# A nanobody against a Halobacteriovorax heavy-metal-associated domain-containing protein

The target was a heavy-metal-associated domain-containing protein from Halobacteriovorax.

Target sequence: MKKIILLLTFLISVSIQADNTVTKDYYVKGMTCGGCILGVKVALKKAEGVQFLDQNVSVGIARIKFNEKQYNGEETDCNASRAIEKYTEYKVFLDKAHKKLACNQL

Starting nanobody, numbered sequentially along the chain: DVQLQESGGGLVQAGGSLRLSCAASGSITSMAILGWWRQAPGKEREFVARIDSSGVTLLADSVKGRFTISIDSAENTLALQMNRLKPEDTAVYYCFAIYDDIYWGQGTQVTVSS

Predicted structure:
């Protein structure tokens, strides 16, 4: 009885301490310069319809950190893609080879 | 804080040319992205052209071969050369810039008569 209760409490405690964040890498075709990084950062910061905890943008990659409530799969990937593309016109992919668009929706 | 002001709009016959200019209150060469958008009556604002900080240009398919985007660093202006204008090019043209924020000009009217 006491050993089973201790195991249950331990499992519950471990679950409560788990980090509920998602980190996504978006590959941005054409982003080859330092000034281009700023353009993508500002586009993400000022975009409507996408919320995130943090962003780390480097040449060719926008890395975005979401909490669980902010990330819902393809819809979020599309919103992030639209945010970047709207003012920069850089196309956004889920893969480094630029074969899979982040947004398949029209 | 960056202020943008367009000039060079007007009325032109189809097949004609116009040159738009955009003056900036800050150094135009410091901007991450500079460009032009347009809005026709009853339509959403649409992309026309942009130039990034490495000088790489992109034009909308509808204007490729007719429009040229450029920077004049000596005059601190962004330019849009518009050739072989069509009635479909009729719109308010907006200069935009990305620096620490996204900035828009007030727009200049371009009207192309048939």
């Amino acid at each position: 009885m006491k050993k089973i209760i201790l195991l249950l409490t331990f499992l519950i405690s471990v679950s409560i301490q788990a980090d509920n964040t998602v980190t996504k890498d978006y590959y941005v075709k054409g982003m080859t310069c330092g000034g281009c990084i700023l353009g993508v950062k500002v586009a993400l910061k000022k975009a409507e319809g996408v919320q995130f905890l943090d962003q780390n943008v480097s040449v060719g990659i926008a890395r975005i950190k979401f909490n669980e409530k902010q990330y819902n799969g393809e819809e979020t990937d599309c919103n992030a893609s639209r945010a970047i593309e709207k003012y920069t016109e850089y196309k956004v992919f889920l893969d480094k080879a630029h074969k899979k668009l982040a947004c398949n929706q029209l | 804080d960056v202020q943008l002001q367009e000039s060079g709009g007007g009325l032109v016959q189809a097949g004609g040319s116009l040159r738009l200019s955009c003056a900036a209150s800050g150094s135009i060469t410091s901007m991450a992205i500079l460009g032009w958008w347009r809005q026709a009556p009853g339509k959403e604002r649409e992309f026309v052209a942009r130039i990034d900080s490495s000088g790489v240009t992109l034009l909308a398919d509808s204007v490729k071969g007719r429009f040229t985007i450029s920077i004049d660093s000596a005059e601190n202006t962004l330019a849009l050369q518009m050739n072989r204008l069509k009635p479909e090019d009729t719109a308010v043209y907006y200069c935009f810039a990305i620096y620490d924020d996204i900035y828009w000009g007030q727009g200049t009217q371009v009207t192309v008569s048939s």

All structures, and all gains or losses in binding, were computed rather than measured.

## 1. R50K

The change R50K, in the binder's CDR2, was predicted to bind far worse than the starting design, which remained the incumbent. Arg50 had donated a hydrogen bond to the backbone of target Thr88, whereas the lysine variant could not be placed reliably on the target. Lysine kept the positive charge, so the reach and hydrogen-bonding geometry of arginine's guanidinium group probably mattered more than charge alone.

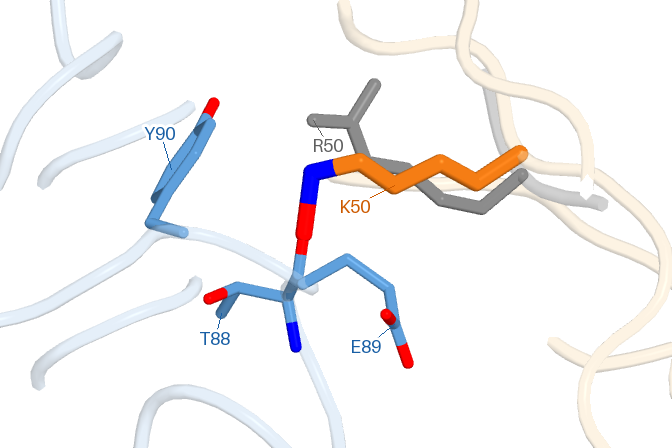
R50K beside target Thr88, Glu89 and Tyr90, with the old side chain in gray, the new one in orange and the target's residues in blue. Only one of the repeated predictions is pictured each time, with dashes for its possible hydrogen bonds; the discussion ignores those that don't recur across predictions.

## 2. L58P

With L58P, also in CDR2, predicted affinity fell sharply. Leu58 had rested against target Glu89, and no dependable model of the complex emerged with proline. Proline lacks an amide hydrogen and restricts the backbone, so it may have distorted this stretch of the binder.

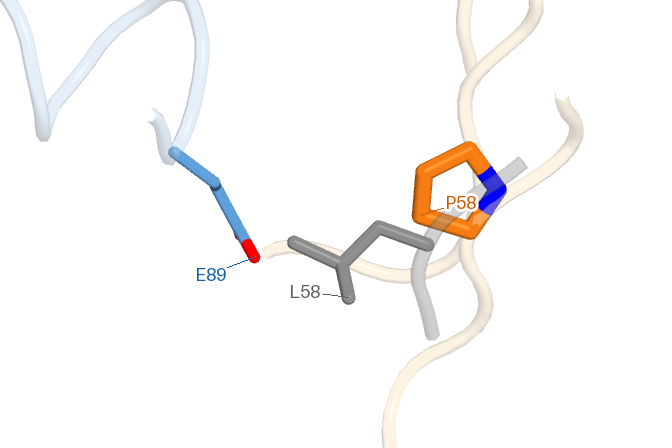
L58P shown with target Glu89.

## 3. D52Y

The CDR2 variant D52Y was predicted to bind worse than the incumbent. Asp52 had touched target Cys36 and formed a hydrogen bond to target Tyr90. The variant's binding geometry was uncertain, but a large aromatic ring would be unlikely to reproduce the bond accepted by a short carboxylate.

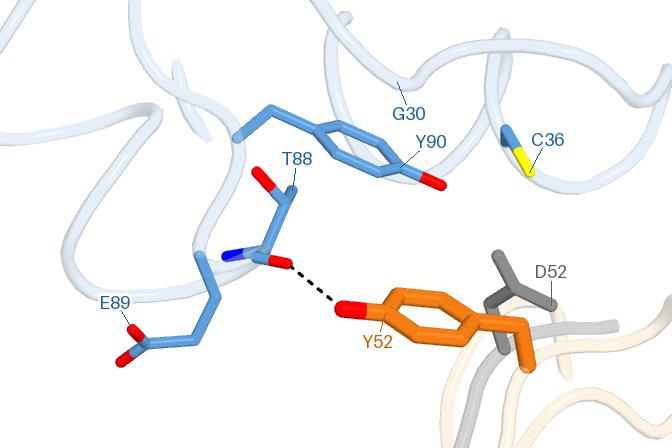
D52Y among target residues including Cys36, Glu89 and Tyr90.

## 4. I33W

Predicted affinity was much lower after I33W, in CDR1. Ile33 had lain against target Thr88, whose methyl group makes a suitable partner for an aliphatic side chain. The tryptophan variant had no well-defined placement, possibly because the indole needed more room than this site offered.

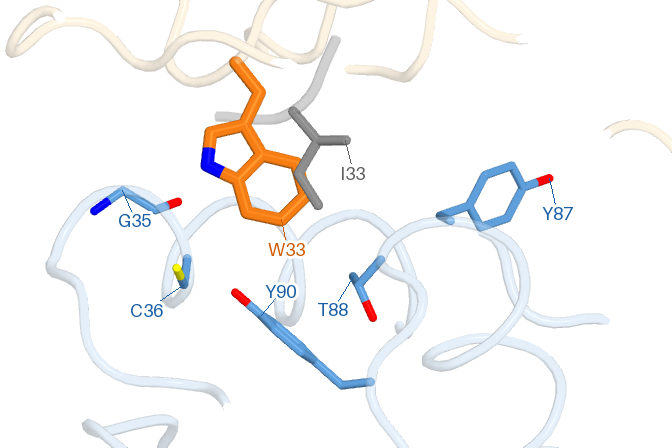
I33W with nearby target residues, including Cys36, Tyr87 and Thr88.

## 5. I33P

Predicted affinity decreased with I33P at the same position. Whether proline retained the isoleucine's contact with target Thr88 was unclear, since the modelled complex was unreliable. Its compact ring may have offered too little surface, or it may have altered the course of CDR1.

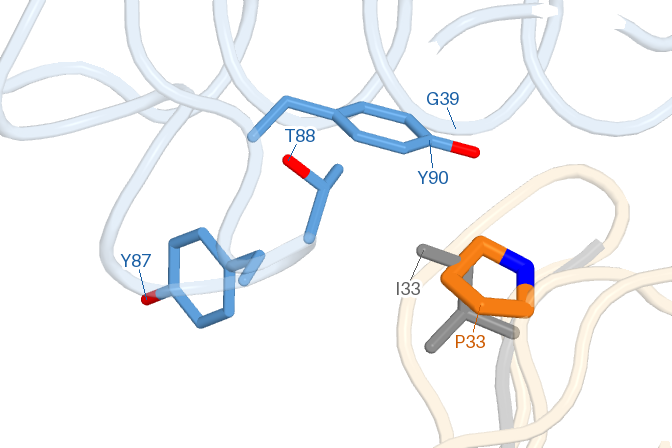
I33P near target Gly39, Tyr87, Thr88 and Tyr90.

## 6. D101S

In CDR3, D101S gave a lower predicted affinity than the incumbent. Asp101 had pressed against Lys46, on a target helix, and formed a salt bridge with it. The variant's contacts could not be established, but a neutral serine cannot supply that charge pairing, which was the likely cost.

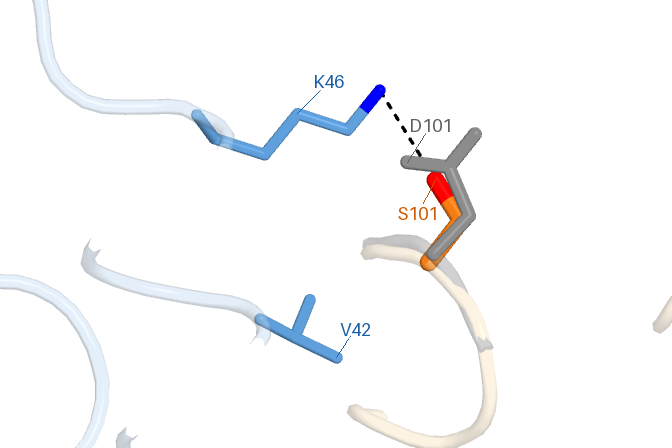
D101S alongside target Val42 and Lys46.

## 7. S53T

The variant carrying S53T, in CDR2, was predicted to bind worse. Ser53 had sat against target Gly35, where the absence of a side chain allows a close approach to the helix backbone. Threonine's extra methyl group may have obstructed that approach, although the variant's structure was too uncertain to show it.

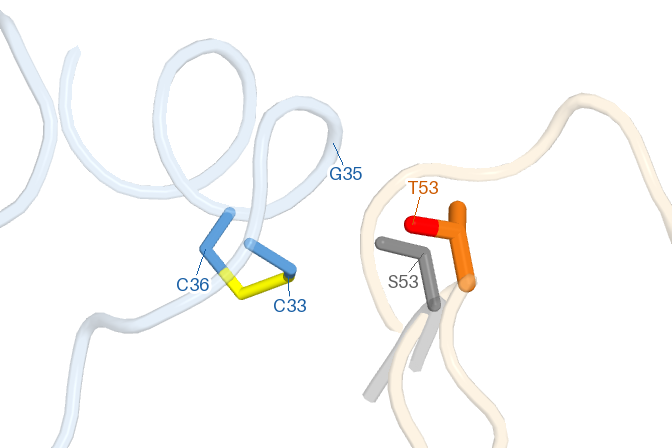
S53T next to target Cys33, Gly35 and Cys36.

## 8. V56S

Predicted affinity rose with V56S, in CDR2, and this variant became the incumbent. Neither valine nor serine made a persistent contact with the target, so the contacts did not explain the gain. A small polar residue might have suited the solvent or the loop's conformation better. Ser56 was carried forward.

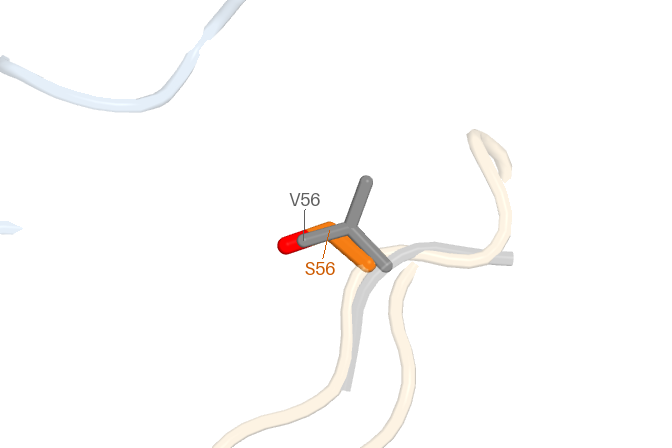
V56S, with no target residue close enough to be drawn.

## 9. D100R

The CDR3 change D100R left predicted affinity about the same and was not adopted. Aspartate and arginine each only grazed target Val42. Tolerance of both a charge reversal and a longer side chain suggested that this position lay at the edge of the interface and contributed little.

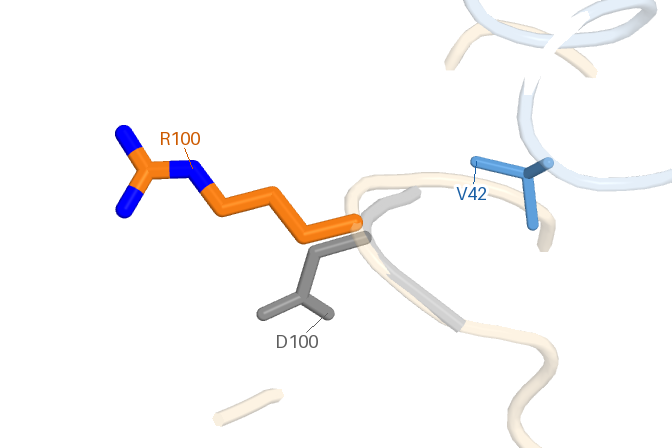
D100R shown with target Val42.

## 10. I102V

After I102V, in CDR3, predicted affinity fell. Ile102 had contacted both Lys46 and Tyr87 of the target, whereas valine kept only the contact with Tyr87. The hydrocarbon stem of a lysine is a useful packing surface, and a side chain shorter by one carbon apparently could no longer reach it.

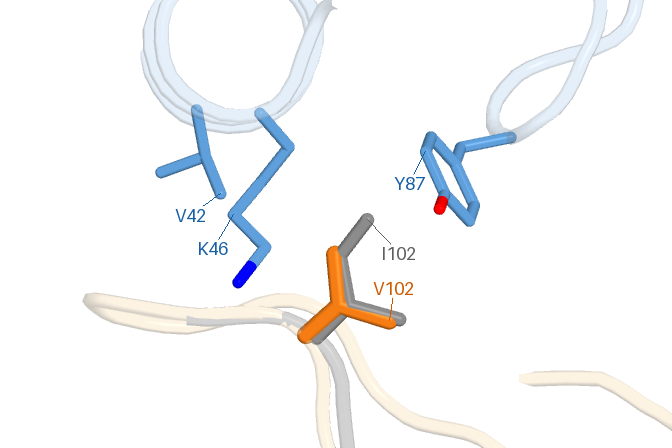
I102V beside target Val42, Lys46 and Tyr87.

## 11. I98Y

The CDR3 variant I98Y was predicted to bind much worse than the incumbent. Ile98 had nestled against Val42 and Tyr87, a largely nonpolar patch on the target's helices. No trustworthy arrangement was found for the variant, and the longer, rigid tyrosine probably did not fit the available space.

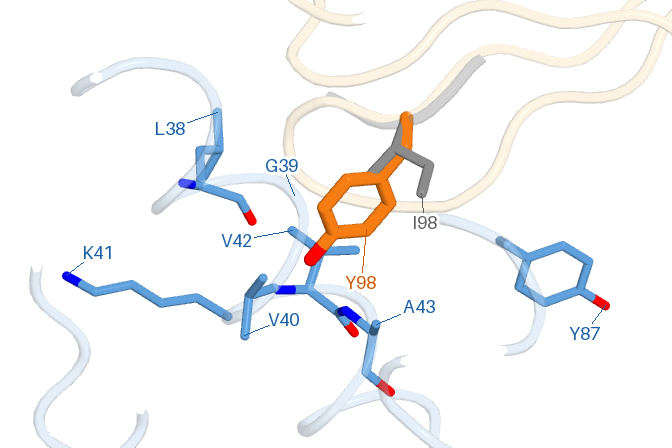
I98Y laid onto the earlier design's pose, with target residues including Leu38, Gly39, Val42 and Tyr87.

## 12. R50K

When R50K was made in the incumbent carrying Ser56, predicted affinity again decreased steeply. Arg50 had still bonded to the backbone of target Thr88, and lysine once more left the binding mode unresolved. The repeat strengthened the inference that this CDR2 position needed more than a positive charge.

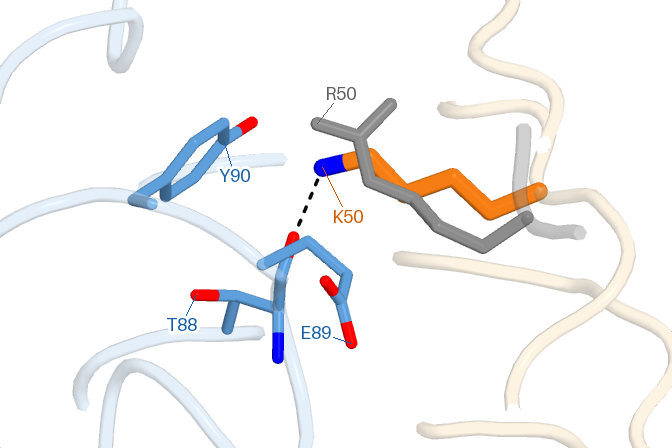
R50K with target Thr88, Glu89 and Tyr90.

## 13. S54T

Predicted affinity was far lower with S54T, in CDR2. Ser54 had touched Cys33 in a target loop, while the threonine variant yielded no convincing complex. As at binder position 53, keeping the hydroxyl was not enough, which suggested that a branched side chain either crowded the target or strained the CDR2 turn.

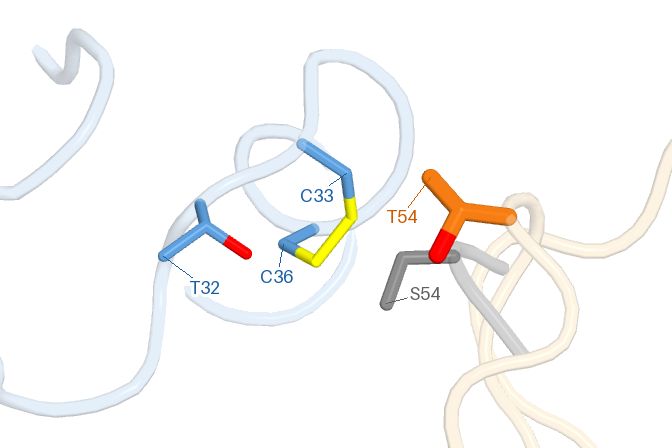
S54T near target Thr32, Cys33 and Cys36.

## 14. D52V

With D52V, the nanobody was predicted to bind worse. Asp52 had contacted target Cys36 and Tyr90 and was hydrogen-bonded to the latter, whereas valine lay against target Cys33 and Cys36. Elsewhere, binder Ile33 gained a contact with target Gly39, and binder Ser53 lost both its contact with target Gly35 and a hydrogen bond it had made in the incumbent to the backbone of target Cys36. Taken with D52Y, this suggested that nonpolar packing could not replace the aspartate's bond to target Tyr90.

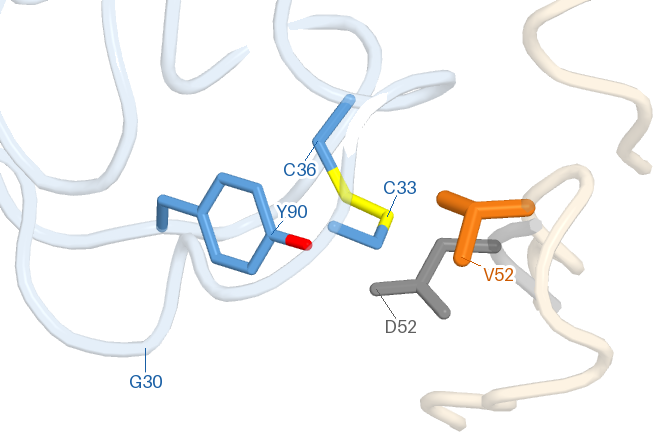
D52V among target Gly30, Cys33, Cys36 and Tyr90.

## 15. I102T

A large fall in predicted affinity followed I102T, in CDR3. Isoleucine had spanned target Lys46 and Tyr87, but the threonine variant could not be positioned with any assurance. Threonine is about the size of valine and carries a hydroxyl in place of a methyl. Its greater penalty suggested that this position needed nonpolar character as well as reach.

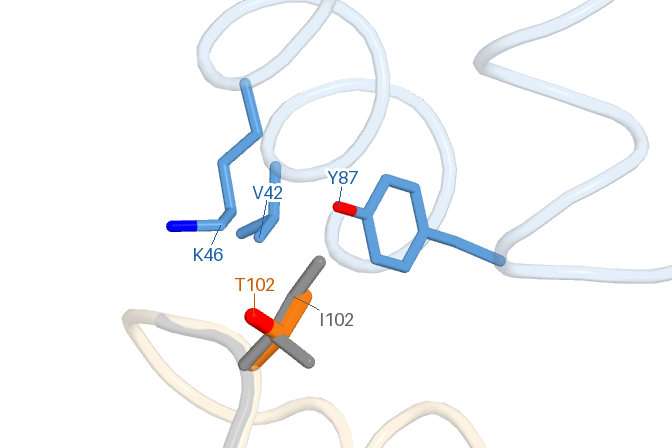
I102T alongside target Val42, Lys46 and Tyr87.

## 16. S53A

Predicted affinity increased with S53A, which joined V56S in the new incumbent. Alanine kept the contact with target Gly35 but gave up serine's hydrogen bond to the backbone of target Cys36. That bond may not have repaid the cost of stripping water from the hydroxyl. Together with S53T, the result pointed to a preference for a very small side chain at this CDR2 site.

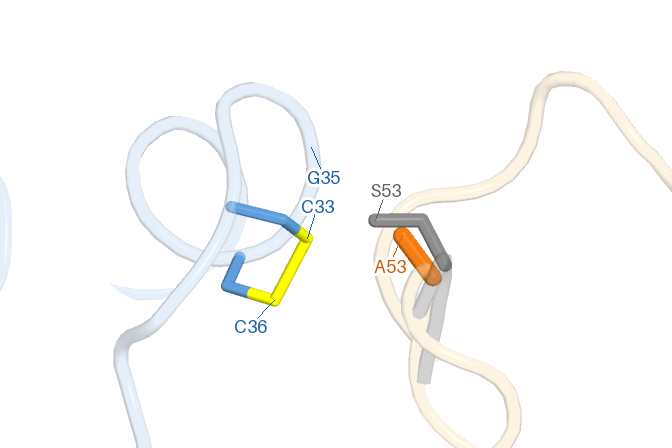
S53A next to target Cys33, Gly35 and Cys36.

## 17. D101Y

The CDR3 variant D101Y was predicted to bind far worse than the incumbent. It removed the carboxylate that had paired with target Lys46, and its own contacts could not be modelled reliably. Serine and tyrosine both lacked the negative charge, and tyrosine's bulk may have accounted for its heavier penalty.

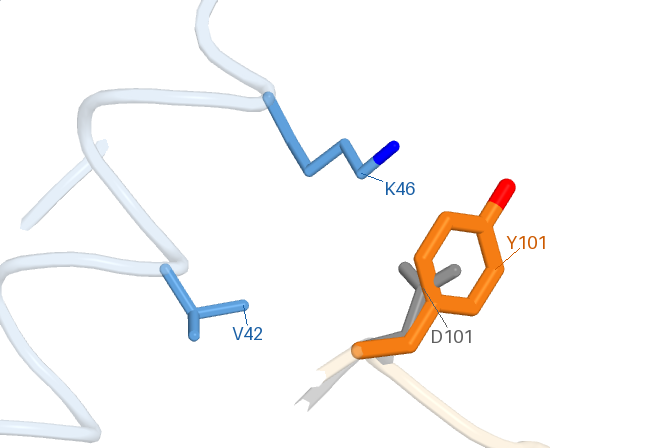
D101Y shown with target Val42 and Lys46.

## 18. L58A

With L58A, in CDR2, predicted affinity was higher, and the change was added to the incumbent. Alanine still touched target Glu89, as leucine had, while binder Ile98 lost its contact with target Tyr87. These contacts offered no clear reason for the gain. Alanine may have placed less nonpolar surface beside a charged residue without imposing the backbone constraint of proline.

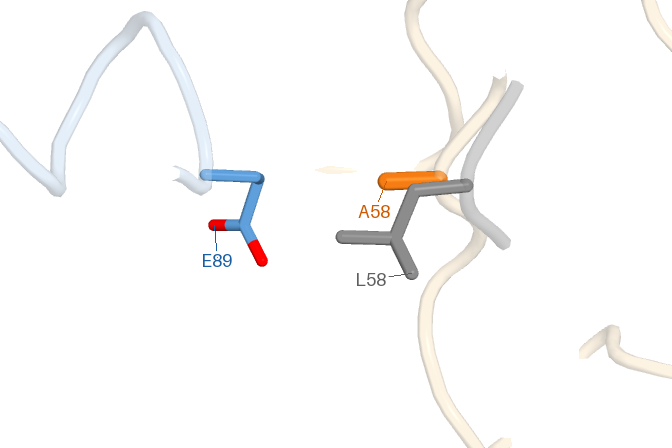
L58A beside target Glu89.

## 19. I33N

The CDR1 change I33N lowered predicted affinity, and the incumbent was retained. Where isoleucine had packed against target Thr88, asparagine only brushed target Tyr87, Thr88 and Tyr90. Binder Ile98 regained its contact with target Tyr87, apparently without making up the loss. Alongside tryptophan and proline, asparagine suggested that this site suited a medium-sized, open-chain nonpolar residue.

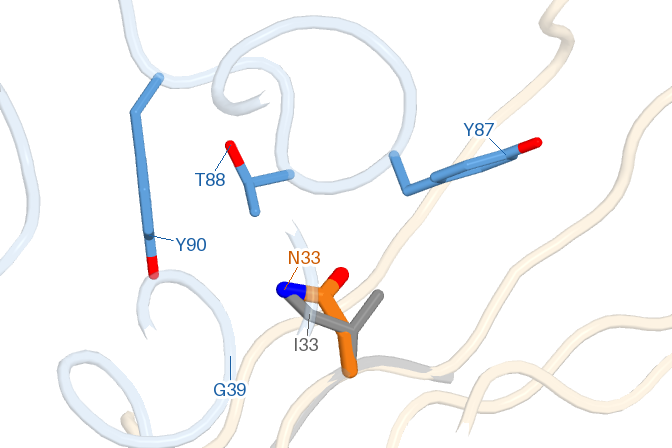
I33N near target Gly39, Tyr87, Thr88 and Tyr90.

## The final design

The best design overall combined V56S, S53A and L58A, all in CDR2. It was predicted to bind far better than the starting nanobody, and its interface was modelled with confidence.

Final sequence: DVQLQESGGGLVQAGGSLRLSCAASGSITSMAILGWWRQAPGKEREFVARIDASGSTALADSVKGRFTISIDSAENTLALQMNRLKPEDTAVYYCFAIYDDIYWGQGTQVTVSS

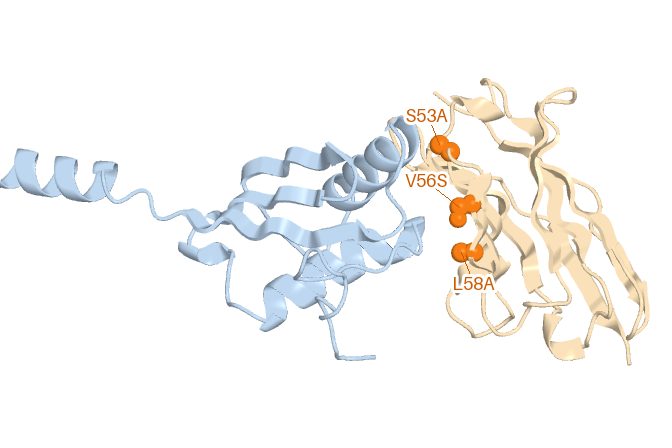
The whole final complex, with the target in pale blue, the binder in pale orange and the side chains changed by S53A, V56S and L58A as orange spheres.

## What this target wants from a binder

The predictions favored precisely matched polar groups: binder Arg50 bonded to the backbone of target Thr88, binder Asp52 bonded to target Tyr90, and binder Asp101 paired with target Lys46. Around these they favored isoleucine at binder positions 33, 98 and 102, lying respectively against target Thr88, Val42, and Lys46 with Tyr87. Binder Trp37, Phe96 and Trp104 also met target Tyr87, while binder Ala32 and Phe47 touched target Leu38 and Glu89, respectively, but these binder positions were never varied.

Elsewhere in CDR2 the predictions favored small side chains: alanine at 53 against target Gly35, serine at 54 against target Cys33, alanine at 58 against target Glu89, and serine at 56, which made no lasting contact. Binder position 100 accepted either aspartate or arginine.

The changes to avoid, by these predictions, were large aromatics at binder positions 33, 52, 98 and 101, proline at 33 and 58, and threonine at 53 and 54. Shorter or more polar replacements for Ile33 and Ile102, neutral replacements for Asp52 and Asp101, and even lysine for Arg50 also lowered predicted affinity.